# Fitting an antibody to a helix and loop of a nucleotidyltransferase

A phenylalanine on a surface loop was the most distinctive residue of the site on this target, a nucleotidyltransferase from Bacillaceae (possibly a single domain of it). Beside the loop ran a helix rich in acidic side chains. All structures and judgments of binding here came from computed models and interface scores, not from experiments.

Target sequence: MRDAPELKRIREEAKQVLLEGPDLWSESVIREKRYFITDLLEDFIGCSSRDEGIFIAGSLAERTGDFILRTNKCWSGSSKWLLRALKRHDPTIAGQFSDAFDRYYRNGEKESVIQLVDEAMVPHGGRLFEGFSIGKDT

Starting antibody Fv: VH: EVQLLESGPGLVKPSQTLSLTCTVSGGSISSDLDLWSWIRQHPGKGLEWIGYIDSTGRTDYNPSLKSRVAMSVDTSKNQFSLTLSSVTAADTAVYYCARGEGGGYWFDIWGQGTLVTVSS VL: DIQMTQSPSSLSASVGDRVTIACRASQSITLYLNWYQQKPGKAPKLLIYATSYLQSGVPSRFSGSGSGTDFTLTISSVRPEDFATYFCQQFYSLPLTFGQGTKVDIK

Predicted complex (target, then binder):
Amino acid sequence: MRDAPELKRIREEAKQVLLEGPDLWSESVIREKRYFITDLLEDFIGCSSRDEGIFIAGSLAERTGDFILRTNKCWSGSSKWLLRALKRHDPTIAGQFSDAFDRYYRNGEKESVIQLVDEAMVPHGGRLFEGFSIGKDT
Amino acid sequence: EVQLLESGPGLVKPSQTLSLTCTVSGGSISSDLDLWSWIRQHPGKGLEWIGYIDSTGRTDYNPSLKSRVAMSVDTSKNQFSLTLSSVTAADTAVYYCARGEGGGYWFDIWGQGTLVTVSS
Amino acid sequence: DIQMTQSPSSLSASVGDRVTIACRASQSITLYLNWYQQKPGKAPKLLIYATSYLQSGVPSRFSGSGSGTDFTLTISSVRPEDFATYFCQQFYSLPLTFGQGTKVDIK
């Protein structure tokens, strides 16, 4: 250990960054995320193949969860860390997430997933009727 | 601060083309995020959405009017425009231009409206 | 097209009354509903977007609720400046459609 006071300072700075949360997405980034989520949601709604629907639902869960967290200035995560981040943000939303996707995976019920995705997006403009240029980097 | 103002003839004869222009002030039409809309209100009836246009000229129109309507944008003049061809008395209405902020489909800023009467 | 039906078509209220206006969609629109206020000779003014979100500058006595097909605009204690016509508007699908309006008169 070179310097205990220097390490203490680094740990305090890291704590402050975690407490402050990430920068909010710009409106342009939000529109791009709405584009991709809308595309997935419309595929999910129109999908008649259960196997394809299962894969689409997985992508919807991750993108919608990330959208909720980042539009609320919260750090996101992947896999189990996404759920833990949602619980830290709002346990009611996290419960809605688990319930909606469980209903789909067990019973093929799409309505709770659709409602959840719409609830996440609607205050930020909701679904897009028209697409973005595919050439944007993100 | 952003303001919208409709301009154009208040009287149009049947079968002619109605033309309106919306001038944007206090802001820029060049943002690719905003949607610029025309909405009309018939006497004694509700509001009817006509269509929207973005800064690149991409449009969506109400299917009920699509065969007769065209919209355009002129970013250098900070204006967008509506034409409606083959008008009848049924097209008599107050015409509003409106903004959908950030690509939202709610109209947060409206022009004052202009009455267009279709009469011989 | 999604049909939006408002009820009542008109109502009378005294200052201080609680006013409730209903909007029904012909199919589920989840939460994709806006509310506007229009005074005679004026353009509509956005009050509430996305069912329940208050537009900047709108007094907190206005609130919106609902989901699916049934939505409500509430004025908790009506004031003289609230006597106007109110419209709902769906943005679930194109074409964007409005309700026929509800007129709120002073009595």

Residues are numbered sequentially along each chain, not by an antibody scheme. Antibody residues carry the prefix VH or VL, and all others belong to the target. Each design was compared with the baseline, the best design up to that point.

## 1. VH Y105N

VH Tyr105, in CDR-H3, packed against Phe129 on the target loop and hydrogen-bonded to its backbone. With asparagine there, the design was far inferior by the score, and the start remained the baseline. No reliable pose emerged, suggesting that the starting arrangement depended on the broad aromatic ring.

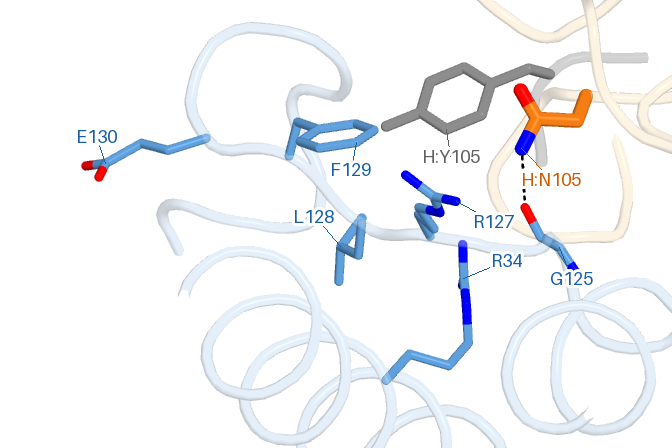
VH Y105N beside Arg127, Leu128 and Phe129, with the old side chain gray, the new one orange and target residues blue. Throughout, dashed lines are the polar contacts of just the one model drawn; the description keeps to bonds found in a majority of the models.

## 2. VH G104A

The neighboring VH Gly104 only grazed Gly125. Alanine proved superior by the score and entered the baseline. It made no consistent target contact, so the contacts did not explain the gain, although alanine may have restricted the flexibility of CDR-H3.

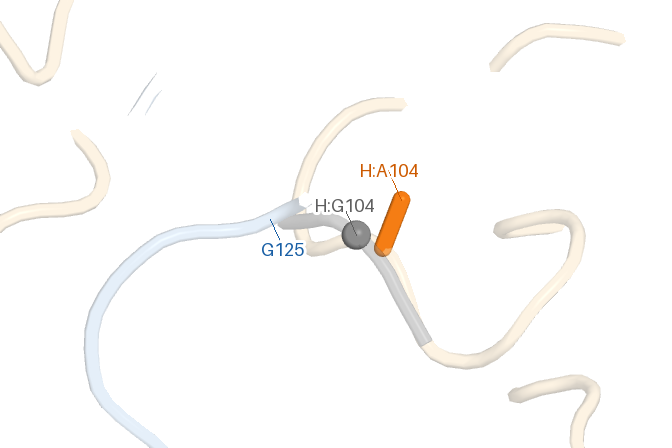
VH G104A near Gly125.

## 3. VH D60Y + VL L31S + VL L94Y

VH Asp60, in CDR-H2, had no regular partner. VL Leu31, in CDR-L1, lay against Glu119 and Val122 on the helix, and VL Leu94, in CDR-L3, met Phe129. The combination was far inferior by the score and was discarded. It could not be placed with confidence. Losing two leucine contacts was a plausible cause, but no single replacement could be blamed.

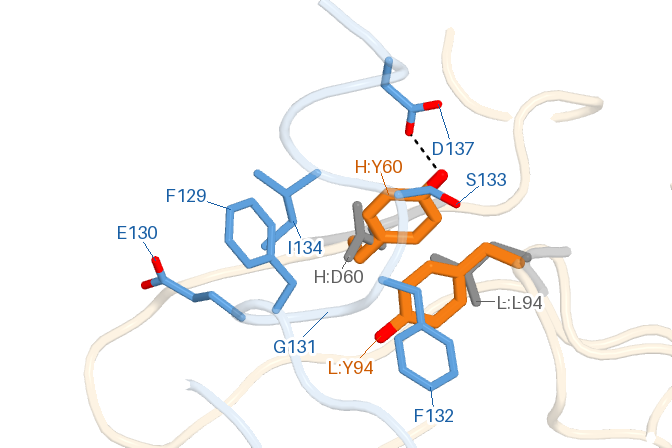
VH D60Y and VL L94Y beside the target stretch from Phe129 to Ile134.

## 4. VL L94F

Here only VL Leu94, a partner of Phe129, was replaced. By the score, the result was far inferior, leaving the baseline unchanged. The new ring found no steady contact, and VL Leu96 also lost touch with Phe129. The space probably suited a compact, branched side chain better than a rigid ring.

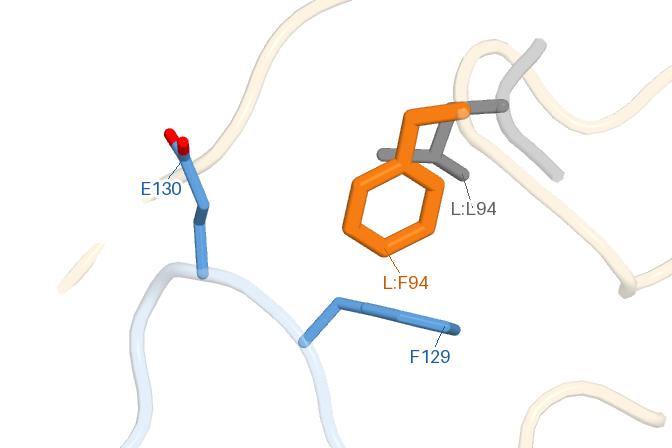
VL L94F near Phe129 and Glu130.

## 5. VL Y32K

VL Tyr32, in CDR-L1, bridged helix and loop. It packed on Asp118, Val122 and Gly126 and hydrogen-bonded to Asp118 and the Arg127 backbone. The lysine design was far inferior by the score and was dropped. It yielded no dependable pose. Although lysine could in principle pair with Asp118, a charge close to Arg127 may have served worse than a nonpolar surface.

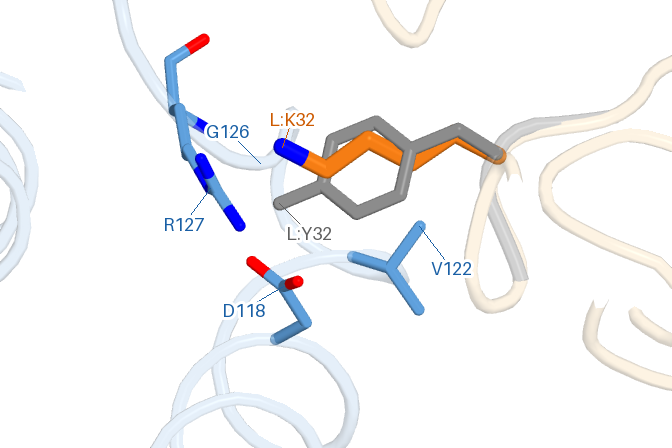
VL Y32K laid onto the earlier pose, among Asp118, Val122, Gly126 and Arg127.

## 6. VH W106Y + VL L31R + VL L94F

VH Trp106, in CDR-H3, rested on Gly125, while VL Leu31 covered Glu119 and Val122 and VL Leu94 touched Phe129. This design was far inferior by the score, so the baseline stood. Its placement was uncertain. VL L94F had already been damaging alone, which left the effects of the other two replacements unknown.

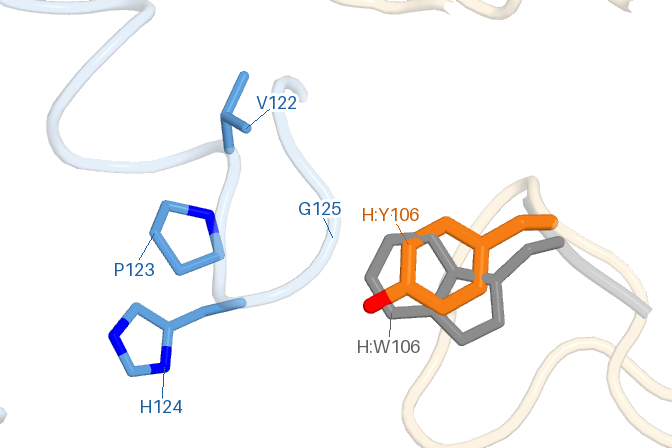
VH W106Y near Val122, Pro123, His124 and Gly125.

## 7. VL Y32L

This replacement again removed VL Tyr32, with its packing and its hydrogen bonds to Asp118 and the Arg127 backbone. Leucine was superior by the score, and the design became the baseline.

VL Leu32 packed on Asp118 and Arg127, and the pose shifted. The backbones of VH Gly102 and VH Gly103 now hydrogen-bonded to Arg34, VH Tyr105 reached Arg127, and VH Glu101 was no longer near the like-charged Glu27. In exchange, VL Tyr53 left Pro123 and VL Phe91 left Val122. A smaller, uncharged side chain apparently let the whole antibody settle differently, with gains that outweighed the tyrosine's hydrogen bonds.

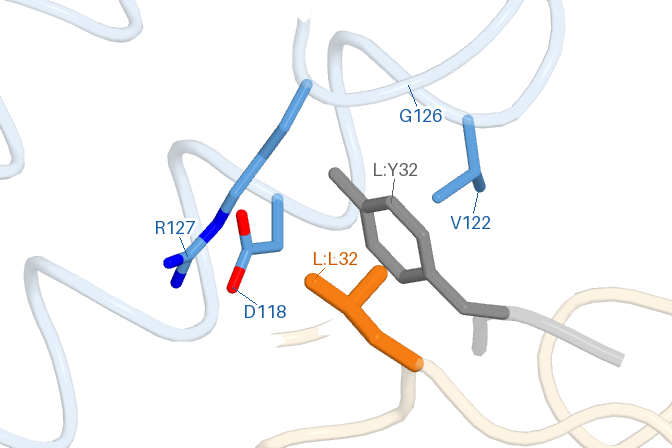
VL Y32L among Asp118, Val122, Gly126 and Arg127.

## 8. VH R58I + VH T59H + VL T30E

In CDR-H2, VH Arg58 packed on Phe132 and hydrogen-bonded to the Gly131 backbone, while VH Thr59 brushed Glu130. VL Thr30, in CDR-L1, sat against Ile114, Gln115 and Asp118, hydrogen-bonding to the last. The three replacements gave a far inferior design by the score, and none was kept. No convincing pose formed. Glutamate may have been repelled by Asp118, but losing the arginine could have mattered as much.

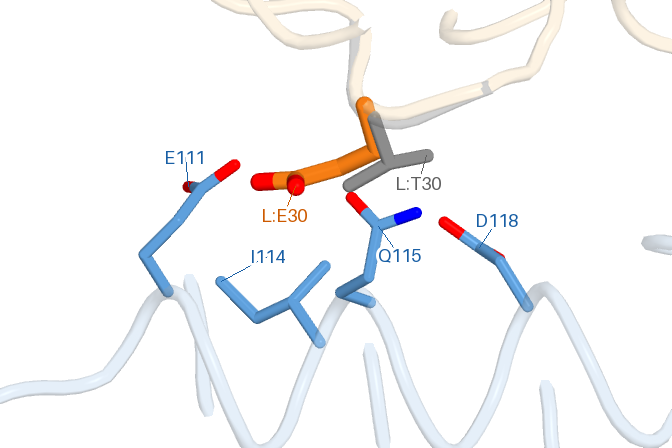
VL T30E laid onto the earlier pose, beside Glu111, Ile114, Gln115 and Asp118.

## 9. VH D54H + VL L31G + VL L32Y

VH Asp54, in CDR-H2, scarcely reached Phe132. VL Leu31 packed on Asp118, Glu119 and Val122, and VL Leu32 on Asp118 and Arg127. By the score this design was far inferior, and the baseline held.

VH His54 packed on Phe132, but VL Gly31 barely met Val122. VL Tyr32 recovered its former contacts, and features of the earlier pose returned, including VH Glu101 near Glu27. Hydrogen bonds from VH Gly103 to Arg34 and from VL Ser28 to Glu111 disappeared. This reversal and the lost leucine packing probably both contributed.

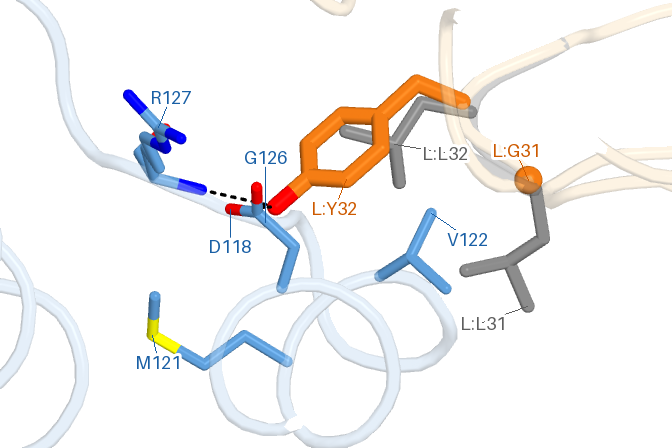
VL L32Y and VL L31G near Asp118, Val122 and Arg127, with the old binder laid onto the new pose.

## 10. VH L33G + VH D54H + VH Y105N

VH Leu33, in CDR-H1, packed on Glu27 and Arg31, and VH Asp54 grazed Phe132. VH Tyr105 lay along Arg127, Leu128 and Phe129, hydrogen-bonding to the Phe129 backbone. The design was superior by the score, and all three replacements joined the baseline.

VH Gly33 only skimmed Arg31 and Phe132, while VH His54 packed on Phe132, as suits a ring. VH Asn105 kept contact with Phe129 and hydrogen-bonded to the Arg127 backbone. The same asparagine had been harmful in design 1, so the shifted pose or the accompanying changes presumably accommodated it. The gain could not be assigned to one replacement.

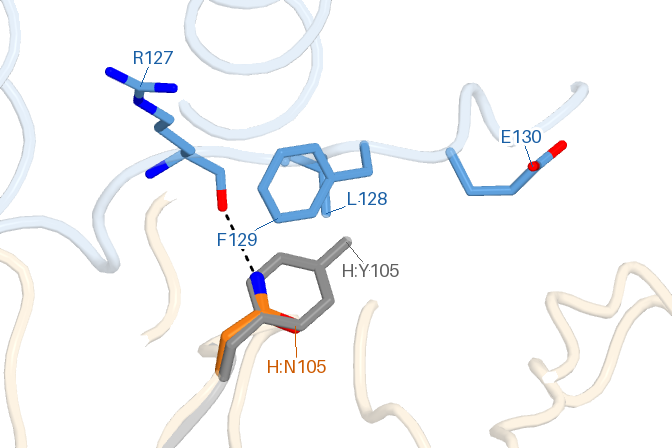
VH Y105N beside Arg127, Leu128, Phe129 and Glu130.

## 11. VL Y92V

VL Tyr92, in CDR-L3, packed on Ile45, Ile114 and Arg127, and its backbone hydrogen-bonded to Arg127. Valine was inferior by the score and was not adopted. It preserved both interactions with Arg127 but lost the isoleucines, probably because it was too short to reach that hydrophobic patch.

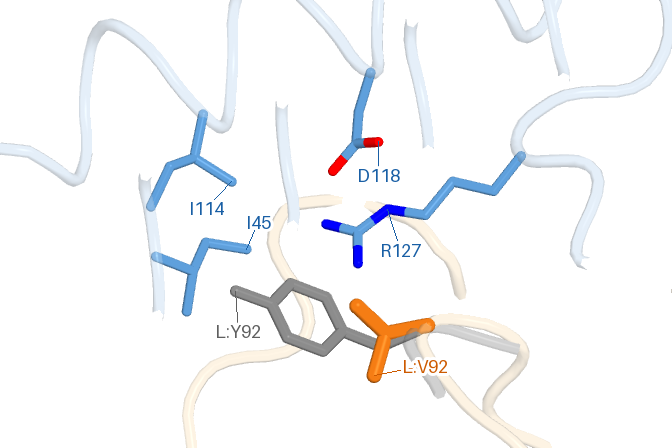
VL Y92V near Ile45, Ile114, Asp118 and Arg127.

## 12. VH G103M

VH Gly103, in CDR-H3, bonded to Arg34 through its backbone. Methionine left the design about level by the score, so glycine stayed. The bond survived and the side chain packed on Arg31, Leu128 and Phe132, but VH Asp32 lost its backbone hydrogen bond to Arg31. Gain and loss may have cancelled.

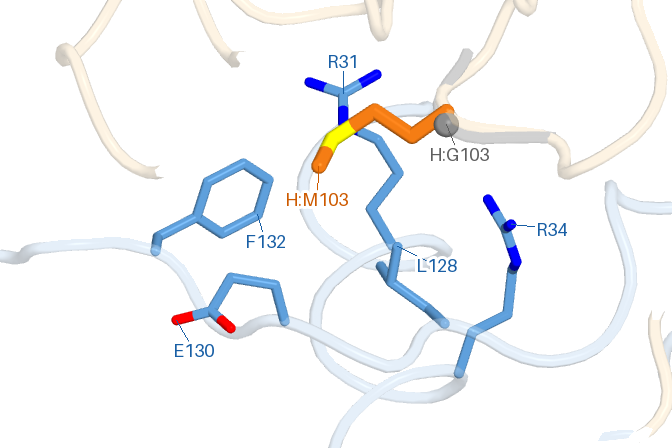
VH G103M among Arg31, Arg34, Leu128 and Phe132.

## 13. VH H54V + VH D60E + VL T30P

VH His54 packed on Phe132, and VH Asp60 lay near the like-charged Glu130. VL Thr30 touched Ile114 and Gln115 and hydrogen-bonded to Asp118. Far inferior by the score, this design was set aside. It had no trustworthy pose. Proline could not donate threonine's hydrogen bond, valine removed a ring, and glutamate kept the negative charge, but their effects could not be separated.

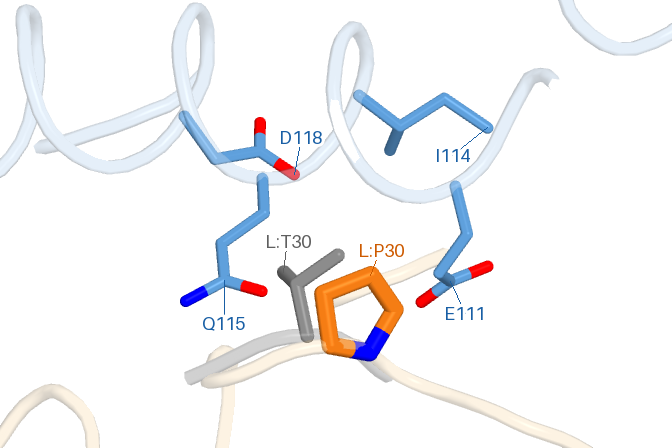
VL T30P beside Glu111, Ile114, Gln115 and Asp118.

## 14. VL A50G

VL Ala50, in CDR-L2, packed on Val122. The glycine design was roughly equal by the score, and the baseline kept alanine. Contact with Val122 became marginal, while VL Tyr53 gained packing on Pro123, perhaps compensating for the missing methyl group.

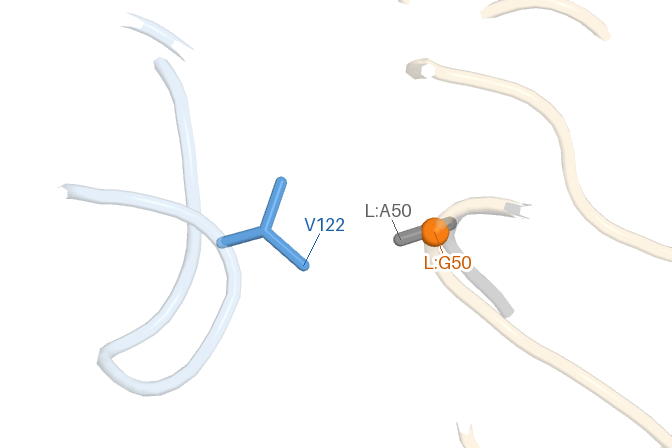
VL A50G near Val122.

## 15. VL L32Y

VL Leu32, which packed on Asp118 and Arg127, was returned to tyrosine with no other change. The reversion was far inferior by the score, and leucine was retained. No confident placement was found. Tyrosine had fitted the original pose but was apparently too bulky for the shifted one.

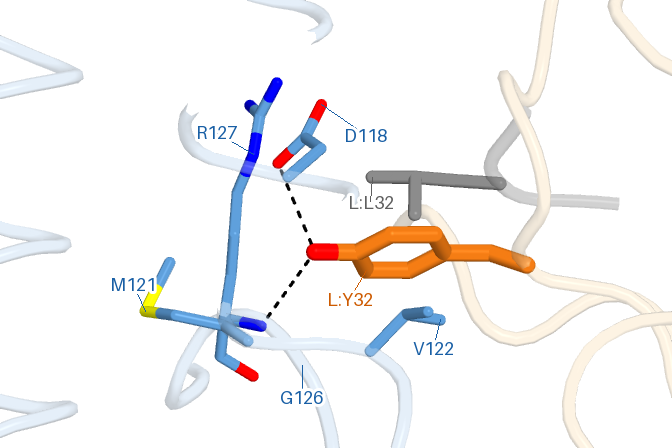
VL L32Y among Asp118, Met121, Val122, Gly126 and Arg127.

## The resulting antibody

Design 10 was the best overall, far superior to the start by the score and with a confidently predicted interface. It carried VH L33G + VH D54H + VH G104A + VH Y105N + VL Y32L.

Final sequence: VH: EVQLLESGPGLVKPSQTLSLTCTVSGGSISSDGDLWSWIRQHPGKGLEWIGYIHSTGRTDYNPSLKSRVAMSVDTSKNQFSLTLSSVTAADTAVYYCARGEGGANWFDIWGQGTLVTVSS VL: DIQMTQSPSSLSASVGDRVTIACRASQSITLLLNWYQQKPGKAPKLLIYATSYLQSGVPSRFSGSGSGTDFTLTISSVRPEDFATYFCQQFYSLPLTFGQGTKVDIK

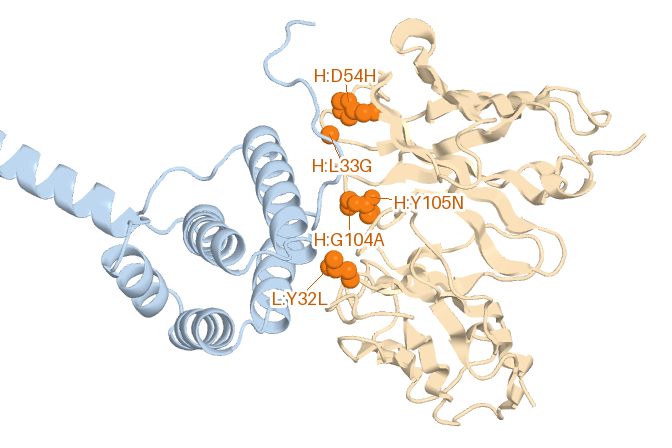
The final complex, with the target pale blue, the antibody pale orange and side chains that differ from the start as orange spheres.

## What the predictions favored

Along the helix, the predictions favored a compact nonpolar residue at VL 32, against Asp118 and Arg127, and a long aromatic side chain at VL 92, reaching Ile45 and Ile114. VL Thr30 supplied a hydrogen bond to Asp118, and VL Leu31 covered Val122. Both seemed worth keeping, although they were only replaced in combinations.

On the loop, Phe129 was best served by leucine at VL 94. At VH 105, tyrosine suited the original pose, and asparagine worked only in the later setting. VH His54 packed on Phe132, and VH Arg58 formed a salt bridge with Glu130. Elsewhere, VH Asp32 paired with Arg31, and the backbone of VH 102 and VH 103 bonded to Arg34. Alanine was preferred to glycine at VH 104, while extra bulk at VH 103 brought no gain.

The predictions argued against an aromatic ring at VL 94, a short side chain at VL 92, and lysine or a return to tyrosine at VL 32.